User: The target is a Knr4/Smi1-like domain-containing protein from Pseudomonadota.

Target sequence: MDIKRLNVNFGGTPSPGYQGGDAAINDVAALVHSALPSSYIDFIKEADGGHPEIGSFAPVGGDAGNLFDIDLFYSFGDSRGTNIKAALARWGSILGQNALPIGRDGGGNQIYIDLTNGGQSVWIFLHDEENHRLKIANDFEAFIGLLQENPDFI

Starting nanobody, numbered sequentially: EVQLLESGGGEVQPGGSLRLSCAASGFTLSDYIMSWYRQAPGKQREWVSTIYASGTTFYAESVKGRFTISRDNAKNTLYLQMSSLRAEDTAVYYCARKKSYRVRPSNVDLVGVWGQGTLVTVKP

Modelled complex:
């Protein structure tokens, strides 16, 4: 998984990896009733939240006219309002008890991992379109691998 | 009911400045992609500027360095500060809430809610 190519940052400063130990990770795993995917934990340990410069994607069945662009990944260690527990408090009941919110797009749609029945697929929840959910990838590693530059802002 | 109400348009001399406002109601403005578009007489509506939910901003090349998009979350209001205005900036300016999952600023079909527009006239 090539995390460095994304240039995940806070205001241009590269995001540090998570250093806070297992307690916050275990709290989140308990809140979503599932173990967190190892690929996601590896990502957080390299870059704990922030804006990716390479962050555009099309959901499964989407087209080039419907690109989404990641605004930020949620963090475990950062309390600046981008914290994953805060996202769970706001969105958890809406997303479902086995949904791990991992970030949001430019319009505040929630990007999450569906952990239902031991799954690991990555989805986007469209908060203003009758709660539609669109699949992005089969797992987090595949999700990171498909991210591209936004062609409208290059 | 979701509504966008623009104001602040008017006549201005070349090189002058205007500040457009867009009062949003029925939704939390900072949860959406918000944009400004403009339409000159006889032309297609074109993208001007976008602000993401986080506050990240983007500009069309023709306005970069002269226009600033911003918002006041407490007032639920979007702004466009326009400076160094030129005759080619004459247009009806529209506040827009993008469909919440679409980020292509240039595609007007991805706008979910339009305002009624405010006219900006830059005198020659």
């Amino acid at each position: 998984m090539d995390i460095k190519r994304l240039n995940v940052n806070f205001g241009g400063t590269p995001s540090p990896g998570y250093q806070g130990g297992d307690a916050a990770i275990n709290d989140v795993a308990a809140l979503v009733h599932s173990a967190l995917p190892s690929s996601y934990i590896d990502f957080i340990k390299e870059a704990d939240g922030g804006h990716p410069e390479i962050g555009s994607f099309a959901p499964v069945g989407g087209d080039a006219g419907n690109l989404f662009d990641i605004d930020l990944f949620y963090s475990f260690g950062d309390s600046r309002g981008t914290n994953i527990k805060a996202a769970l408090a706001r969105w958890g009941s809406i997303l479902g008890q086995n949904a791990l919110p991992i970030g949001r797009d430019g319009g505040g749609n929630q990007i999450y991992i569906d952990l239902t029945n031991g799954g690991q697929s990555v989805w986007i929840f469209l908060h203003d379109e009758e709660n539609h959910r669109l699949k992005i990838a089969n797992d987090f590693e595949a999700f990171i691998g498909l991210l591209q530059e936004n062609p409208d802002f290059i | 009911e979701v509504q966008l109400l623009e104001s602040g348009g008017g006549e201005v001399q070349p090189g002058g400045s205007l500040r457009l406002s867009c009062a949003a109601s029925g939704f939390t403005l900072s949860d959406y992609i918000m944009s400004w578009y403009r339409q000159a007489p006889g032309k297609q509506r074109e993208w001007v500027s976008t602000i993401y939910a986080s506050g990240t901003t983007f500009y069309a090349e023709s306005v970069k360095g002269r226009f600033t998009i911003s918002r006041d979350n407490a007032k639920n209001t979007l702004y466009l500060q326009m400076s160094s205005l030129r005759a080619e900036d004459t247009a009806v300016y529209y506040c827009a809430r993008k469909k919440s999952y679409r980020v292509r600023p240039s595609n007007v079909d991805l706008v979910g809610v339009w305002g009624q527009g405010t006219l900006v006239t830059v005198k020659p």

Model: All structures and shifts in binding here are predictions, not measurements.

User: What does isoleucine do in place of the binder's Val103?

Model: Val103, in CDR3, rests against the target's Phe68 and Asp69. Predicted binding is essentially unchanged, so the starting design remains the incumbent. Isoleucine meets target Asn66 instead, perhaps an even trade.

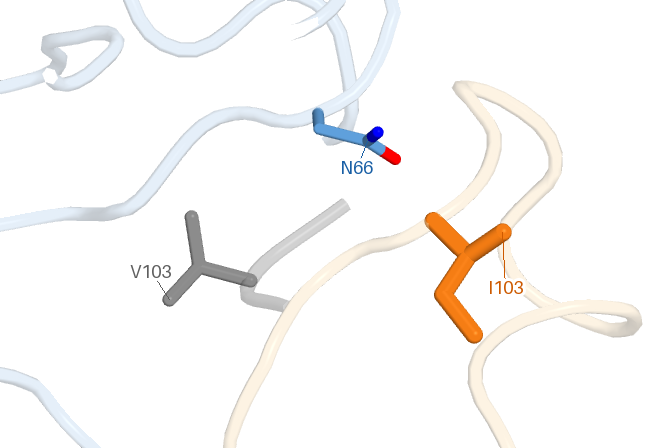
Isoleucine (orange) in place of Val103 (gray), with target Asn66 (blue). Dashes in these pictures mark polar contacts in a single prediction; a bond that most other predictions lack is treated as absent in the text.

User: And phenylalanine in place of Pro105?

Model: This CDR3 proline touches the target's Asp152 and Phe153. A predicted gain makes the mutant the incumbent. Phenylalanine keeps the Phe153 contact and adds a backbone hydrogen bond to Asp152, plausibly using the amide hydrogen that proline lacks.

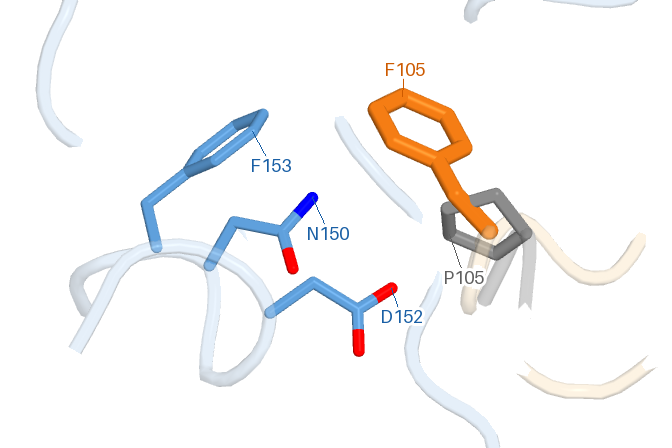
Phenylalanine in place of Pro105, with target Asp152 and Phe153.

User: Arginine in place of Ser106?

Model: Ser106, in CDR3, hydrogen-bonds to target Asp152. The prediction hardly moves, and serine stays. Arginine forms a salt bridge with Asp152 and bonds to its backbone, so the contacts leave the lack of benefit unexplained.

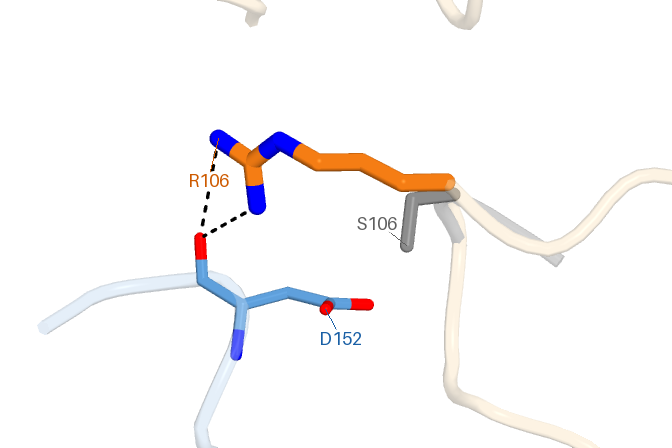
Arginine in place of Ser106, with target Asp152.

User: What about glycine in place of Tyr101?

Model: This CDR3 tyrosine lies against target Phe68 and Leu126. Removing it brings a predicted gain and a new incumbent. Glycine only grazes the target, but the binder's Ser100 and Arg102 now lean on target Glu129 and Phe68, respectively. Losing the ring may let the loop settle closer.

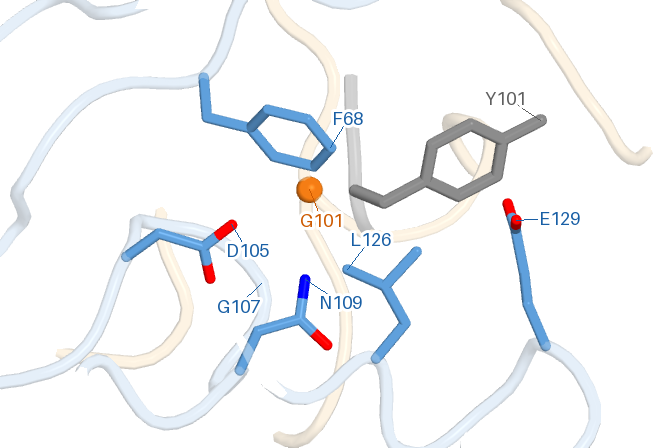
Glycine in place of Tyr101, with target Phe68, Leu126 and Glu129.

User: Isoleucine in place of Tyr52?

Model: Tyr52, in CDR2, hydrogen-bonds to target Asp69 and also touches Asp71 and Gly106. The predicted loss is large, so tyrosine stays. No reliable pose emerges, though isoleucine presumably cannot stand in for the flat ring and its hydroxyl.

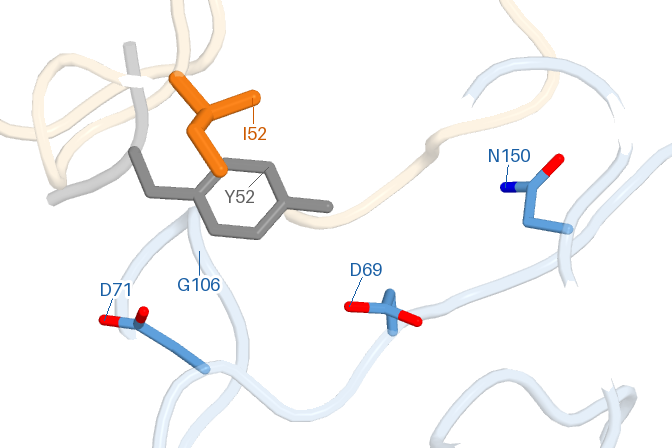
Isoleucine in place of Tyr52, with target Asp69, Asp71 and Gly106.

User: Glycine in place of Arg102?

Model: This CDR3 arginine bonds to the target's Asn66, touches Phe68 and forms a salt bridge with Glu129. The mutant takes over as incumbent with a predicted gain. Glycine's backbone bonds to target Asn66 and Leu67, and binder Ser100 picks up Asn66 and Phe68. Close backbone pairing apparently outweighs the salt bridge.

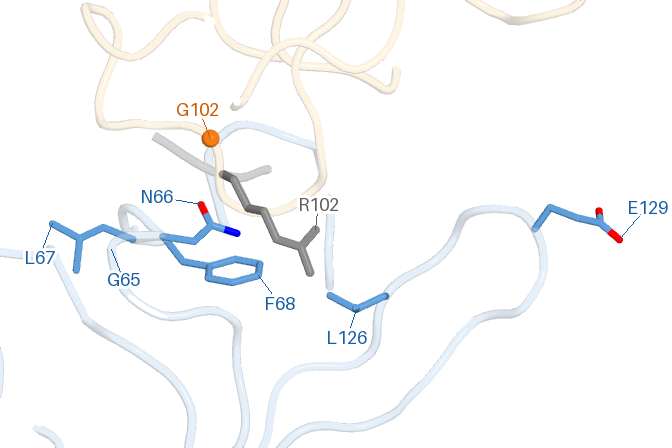
Glycine in place of Arg102, with target Asn66, Leu67, Phe68 and Glu129.

User: Leucine in place of Gly102, together with isoleucine in place of Phe105?

Model: Gly102 bonds to target Asn66 and Leu67, while Phe105 engages Asp152 and Phe153. The pair gives a large predicted loss and is dropped. Isoleucine keeps both partners, but leucine loses the backbone bonds. Crowding at 102 is the likelier cause, though neither replacement is isolated.

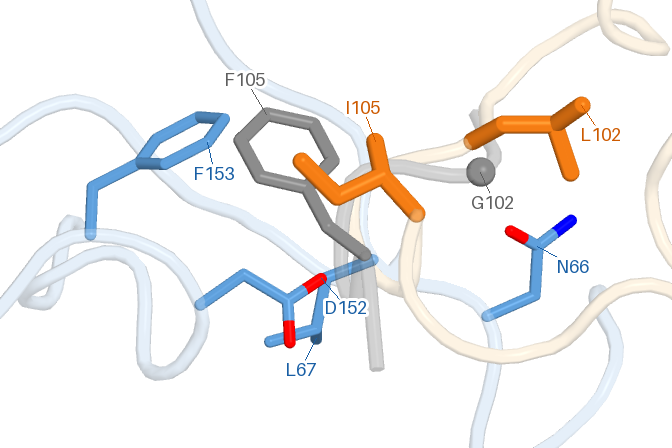
Leucine and isoleucine in place of Gly102 and Phe105, with target Asn66, Leu67, Asp152 and Phe153.

User: How about arginine in place of both Ser54 and Thr56?

Model: In CDR2, Ser54 hydrogen-bonds to target Asp71, which Thr56 scarcely reaches. A large predicted gain follows, and both arginines join the incumbent. Arg54 lies along the target's Arg104, while Arg56 bonds to His51 and forms a salt bridge with Asp71. That charge pairing may help, but the credit cannot be divided.

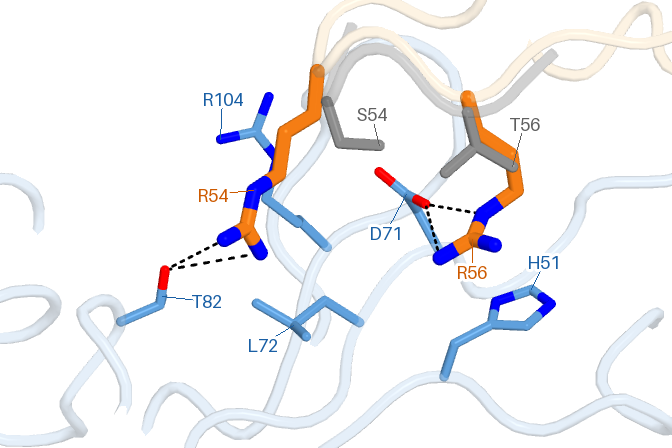
Arginines in place of Ser54 and Thr56, with target His51, Asp71 and Arg104.

User: Leucine in place of Ala53?

Model: This CDR2 alanine pairs its backbone with target Gly106 and touches Gly107. Leucine causes a large predicted loss, so alanine remains. Both contacts survive, although binder Val103 leaves target Phe153. Extra bulk may shift the fit, but the contacts explain little.

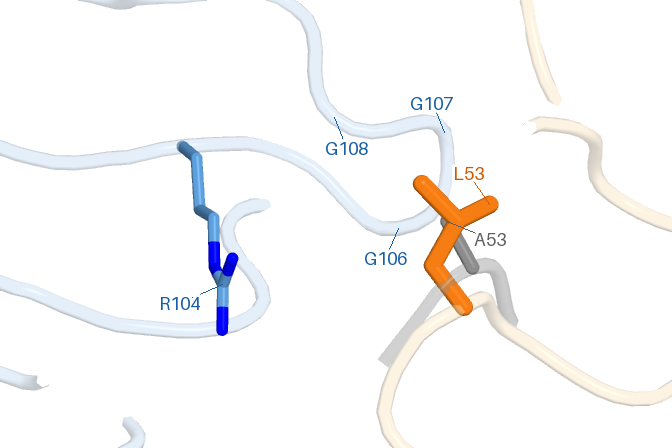
Leucine in place of Ala53, with target Gly106 and Gly107.

User: Phenylalanine in place of Tyr32?

Model: Tyr32, in CDR1, sits against target Asp128. Neither gain nor loss is predicted, and the incumbent stands. Phenylalanine makes the same contact, suggesting the hydroxyl is dispensable.

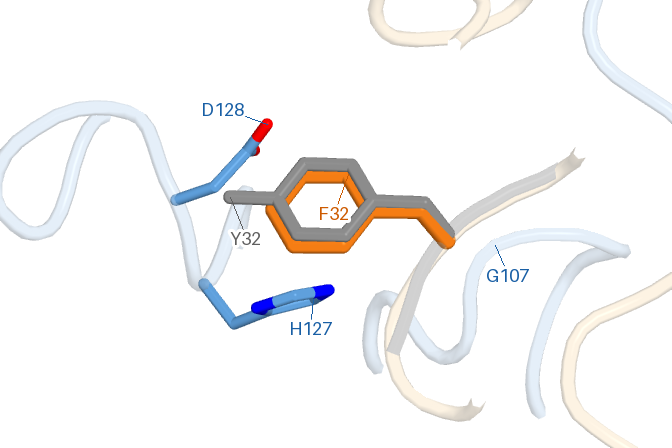
Phenylalanine in place of Tyr32, with target His127 and Asp128.

User: Tyrosine in place of Arg54, plus glycine in place of Ser100?

Model: Arg54 touches the target's Arg104. Ser100, in CDR3, bonds to target Asn66, Asp128 and Glu129 and nestles against Phe68 and Leu126. With a large predicted loss, neither replacement is kept. Tyrosine retains target Arg104 and adds Gly108, whereas glycine holds only a backbone bond to Glu129. Losing serine's network probably hurts, though tyrosine could contribute.

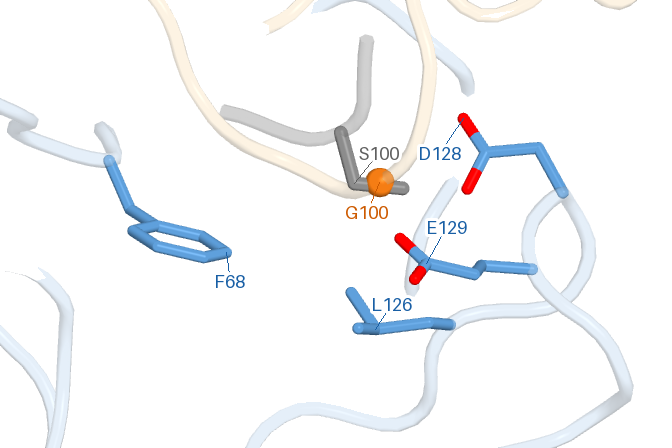
Glycine in place of Ser100, with target Phe68, Leu126, Asp128 and Glu129.

User: Threonine in place of Ile33, with leucine in place of Val103?

Model: Ile33, in CDR1, covers target Gly106 and Gly107. Val103 now touches target Leu67, Phe68, Asp69 and Phe153, with backbone bonds to Leu67 and Asn150. This mutant suffers a large predicted loss and is set aside. Threonine hydrogen-bonds to both glycines, leucine loses Phe153 and the Asn150 bond, and the binder's Arg104 loses its salt bridge to target Asp152. Either reduced nonpolar cover or a displaced CDR3 could be responsible.

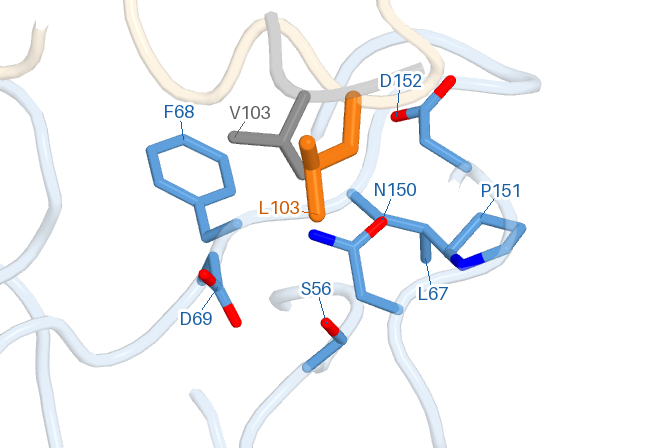
Leucine in place of Val103, with target Leu67, Phe68, Asp69 and Asn150.

User: Tryptophan in place of Val103, alone?

Model: Valine spans target Leu67 to Asp69, Asn150 and Phe153. The result is a large predicted loss, leaving the incumbent intact. Tryptophan makes only backbone bonds to target Asn66 and Leu67, and binder Ser100 loses Asn66, Phe68 and Leu126. The ring seems too big for this space.

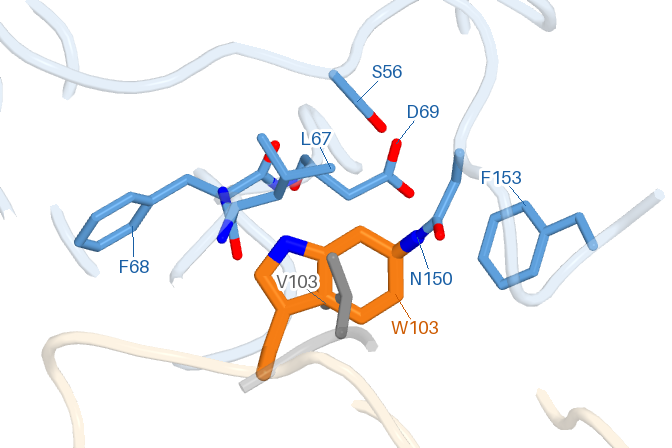
Tryptophan in place of Val103, with target Leu67, Phe68, Asp69 and Phe153.

User: Lysine in place of Arg54?

Model: Arg54 rests on the target's Arg104. Predicted binding stays about level, so arginine is retained. Lysine keeps that contact, suggesting either long side chain serves, although binder Val103 slips off target Phe153.

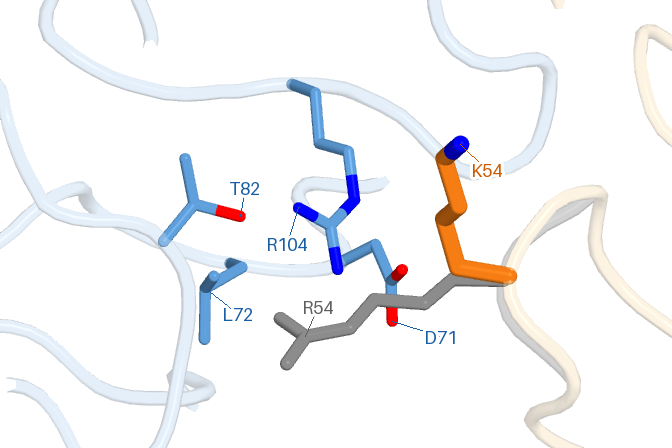
Lysine in place of Arg54, with target Asp71 and Arg104.

User: What happens with phenylalanine in place of Gly101?

Model: Gly101 only brushes target Asn66, Leu67, Phe68 and Asp105. A large loss is predicted, and glycine stays. The ring lands on Phe68, while binder Ser100 loses Asn66, Phe68 and Leu126. Like tyrosine earlier, it appears to keep its neighbor from seating.

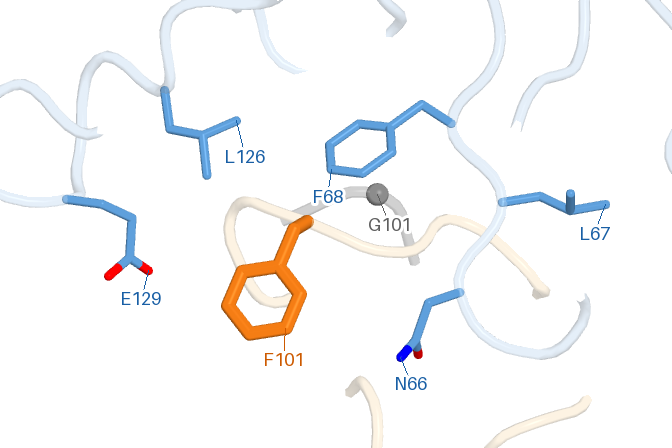
Phenylalanine in place of Gly101, with target Asn66, Phe68 and Leu126.

User: Lysine in place of Arg56, and leucine in place of Phe58?

Model: In CDR2, Arg56 engages target His51 and Asp71, and Phe58 meets target Phe153. Together the replacements bring a large predicted loss and are discarded. Lysine keeps the His51 bond without the salt bridge, and leucine makes no lasting contact. Either change may matter.

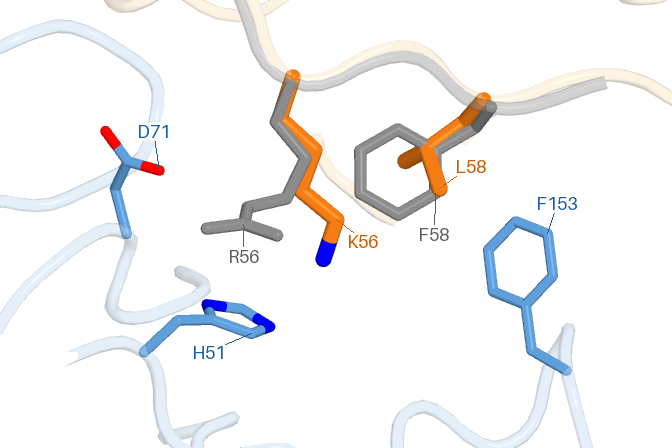
Lysine and leucine in place of Arg56 and Phe58, with target His51, Asp71 and Phe153.

User: And valine in place of Phe58?

Model: Phe58 lies against target Phe153. Valine shows a predicted loss, so the incumbent holds. It seems too short to reach the target, and although the binder's framework Trp47 now meets Phe153, its Tyr52 and Val103 lose packing contacts.

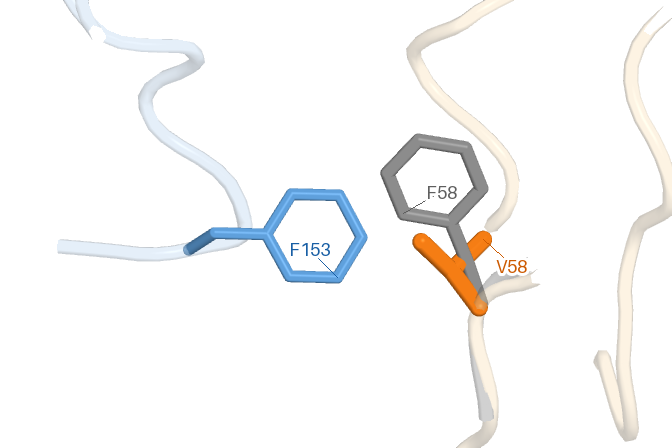
Valine in place of Phe58, with target Phe153.

User: Which design ranks best overall?

Model: The incumbent, with arginines in place of Ser54 and Thr56, glycines in place of Tyr101 and Arg102, and phenylalanine in place of Pro105. It shows a large predicted gain over the start, and its interface is modelled with confidence.

Its sequence: EVQLLESGGGEVQPGGSLRLSCAASGFTLSDYIMSWYRQAPGKQREWVSTIYARGRTFYAESVKGRFTISRDNAKNTLYLQMSSLRAEDTAVYYCARKKSGGVRFSNVDLVGVWGQGTLVTVKP

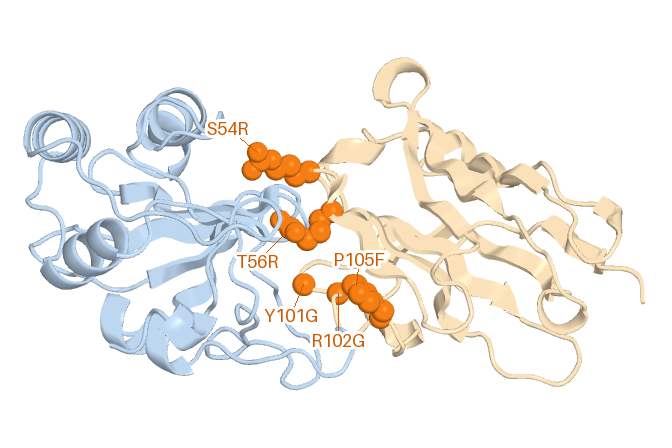
The final complex, with the target pale blue, the binder pale orange and side chains that differ from the start as orange spheres.

User: What does this target want from a binder?

Model: The predictions favor a CDR3 whose backbone hugs target Asn66 to Asp69, with a hydrogen-bonding serine at 100, glycines at 101 and 102, and a compact valine at 103. Beyond these, the binder's Arg104 pairs with target Asp152, and Phe105 meets Phe153.

In CDR2 they favor tyrosine at 52 for target Asp69, a small residue at 53 beside Gly106, and an aromatic ring at 58 for Phe153. Long, positively charged side chains suit 54 and 56, with Arg56 reaching target His51 and Asp71. In CDR1, either tyrosine or phenylalanine suits 32, while isoleucine remains the safer choice at 33.

They disfavor bulk at binder positions 53, 101 and 102, tryptophan at 103, and trading the rings at 52 or 58 for branched aliphatic side chains.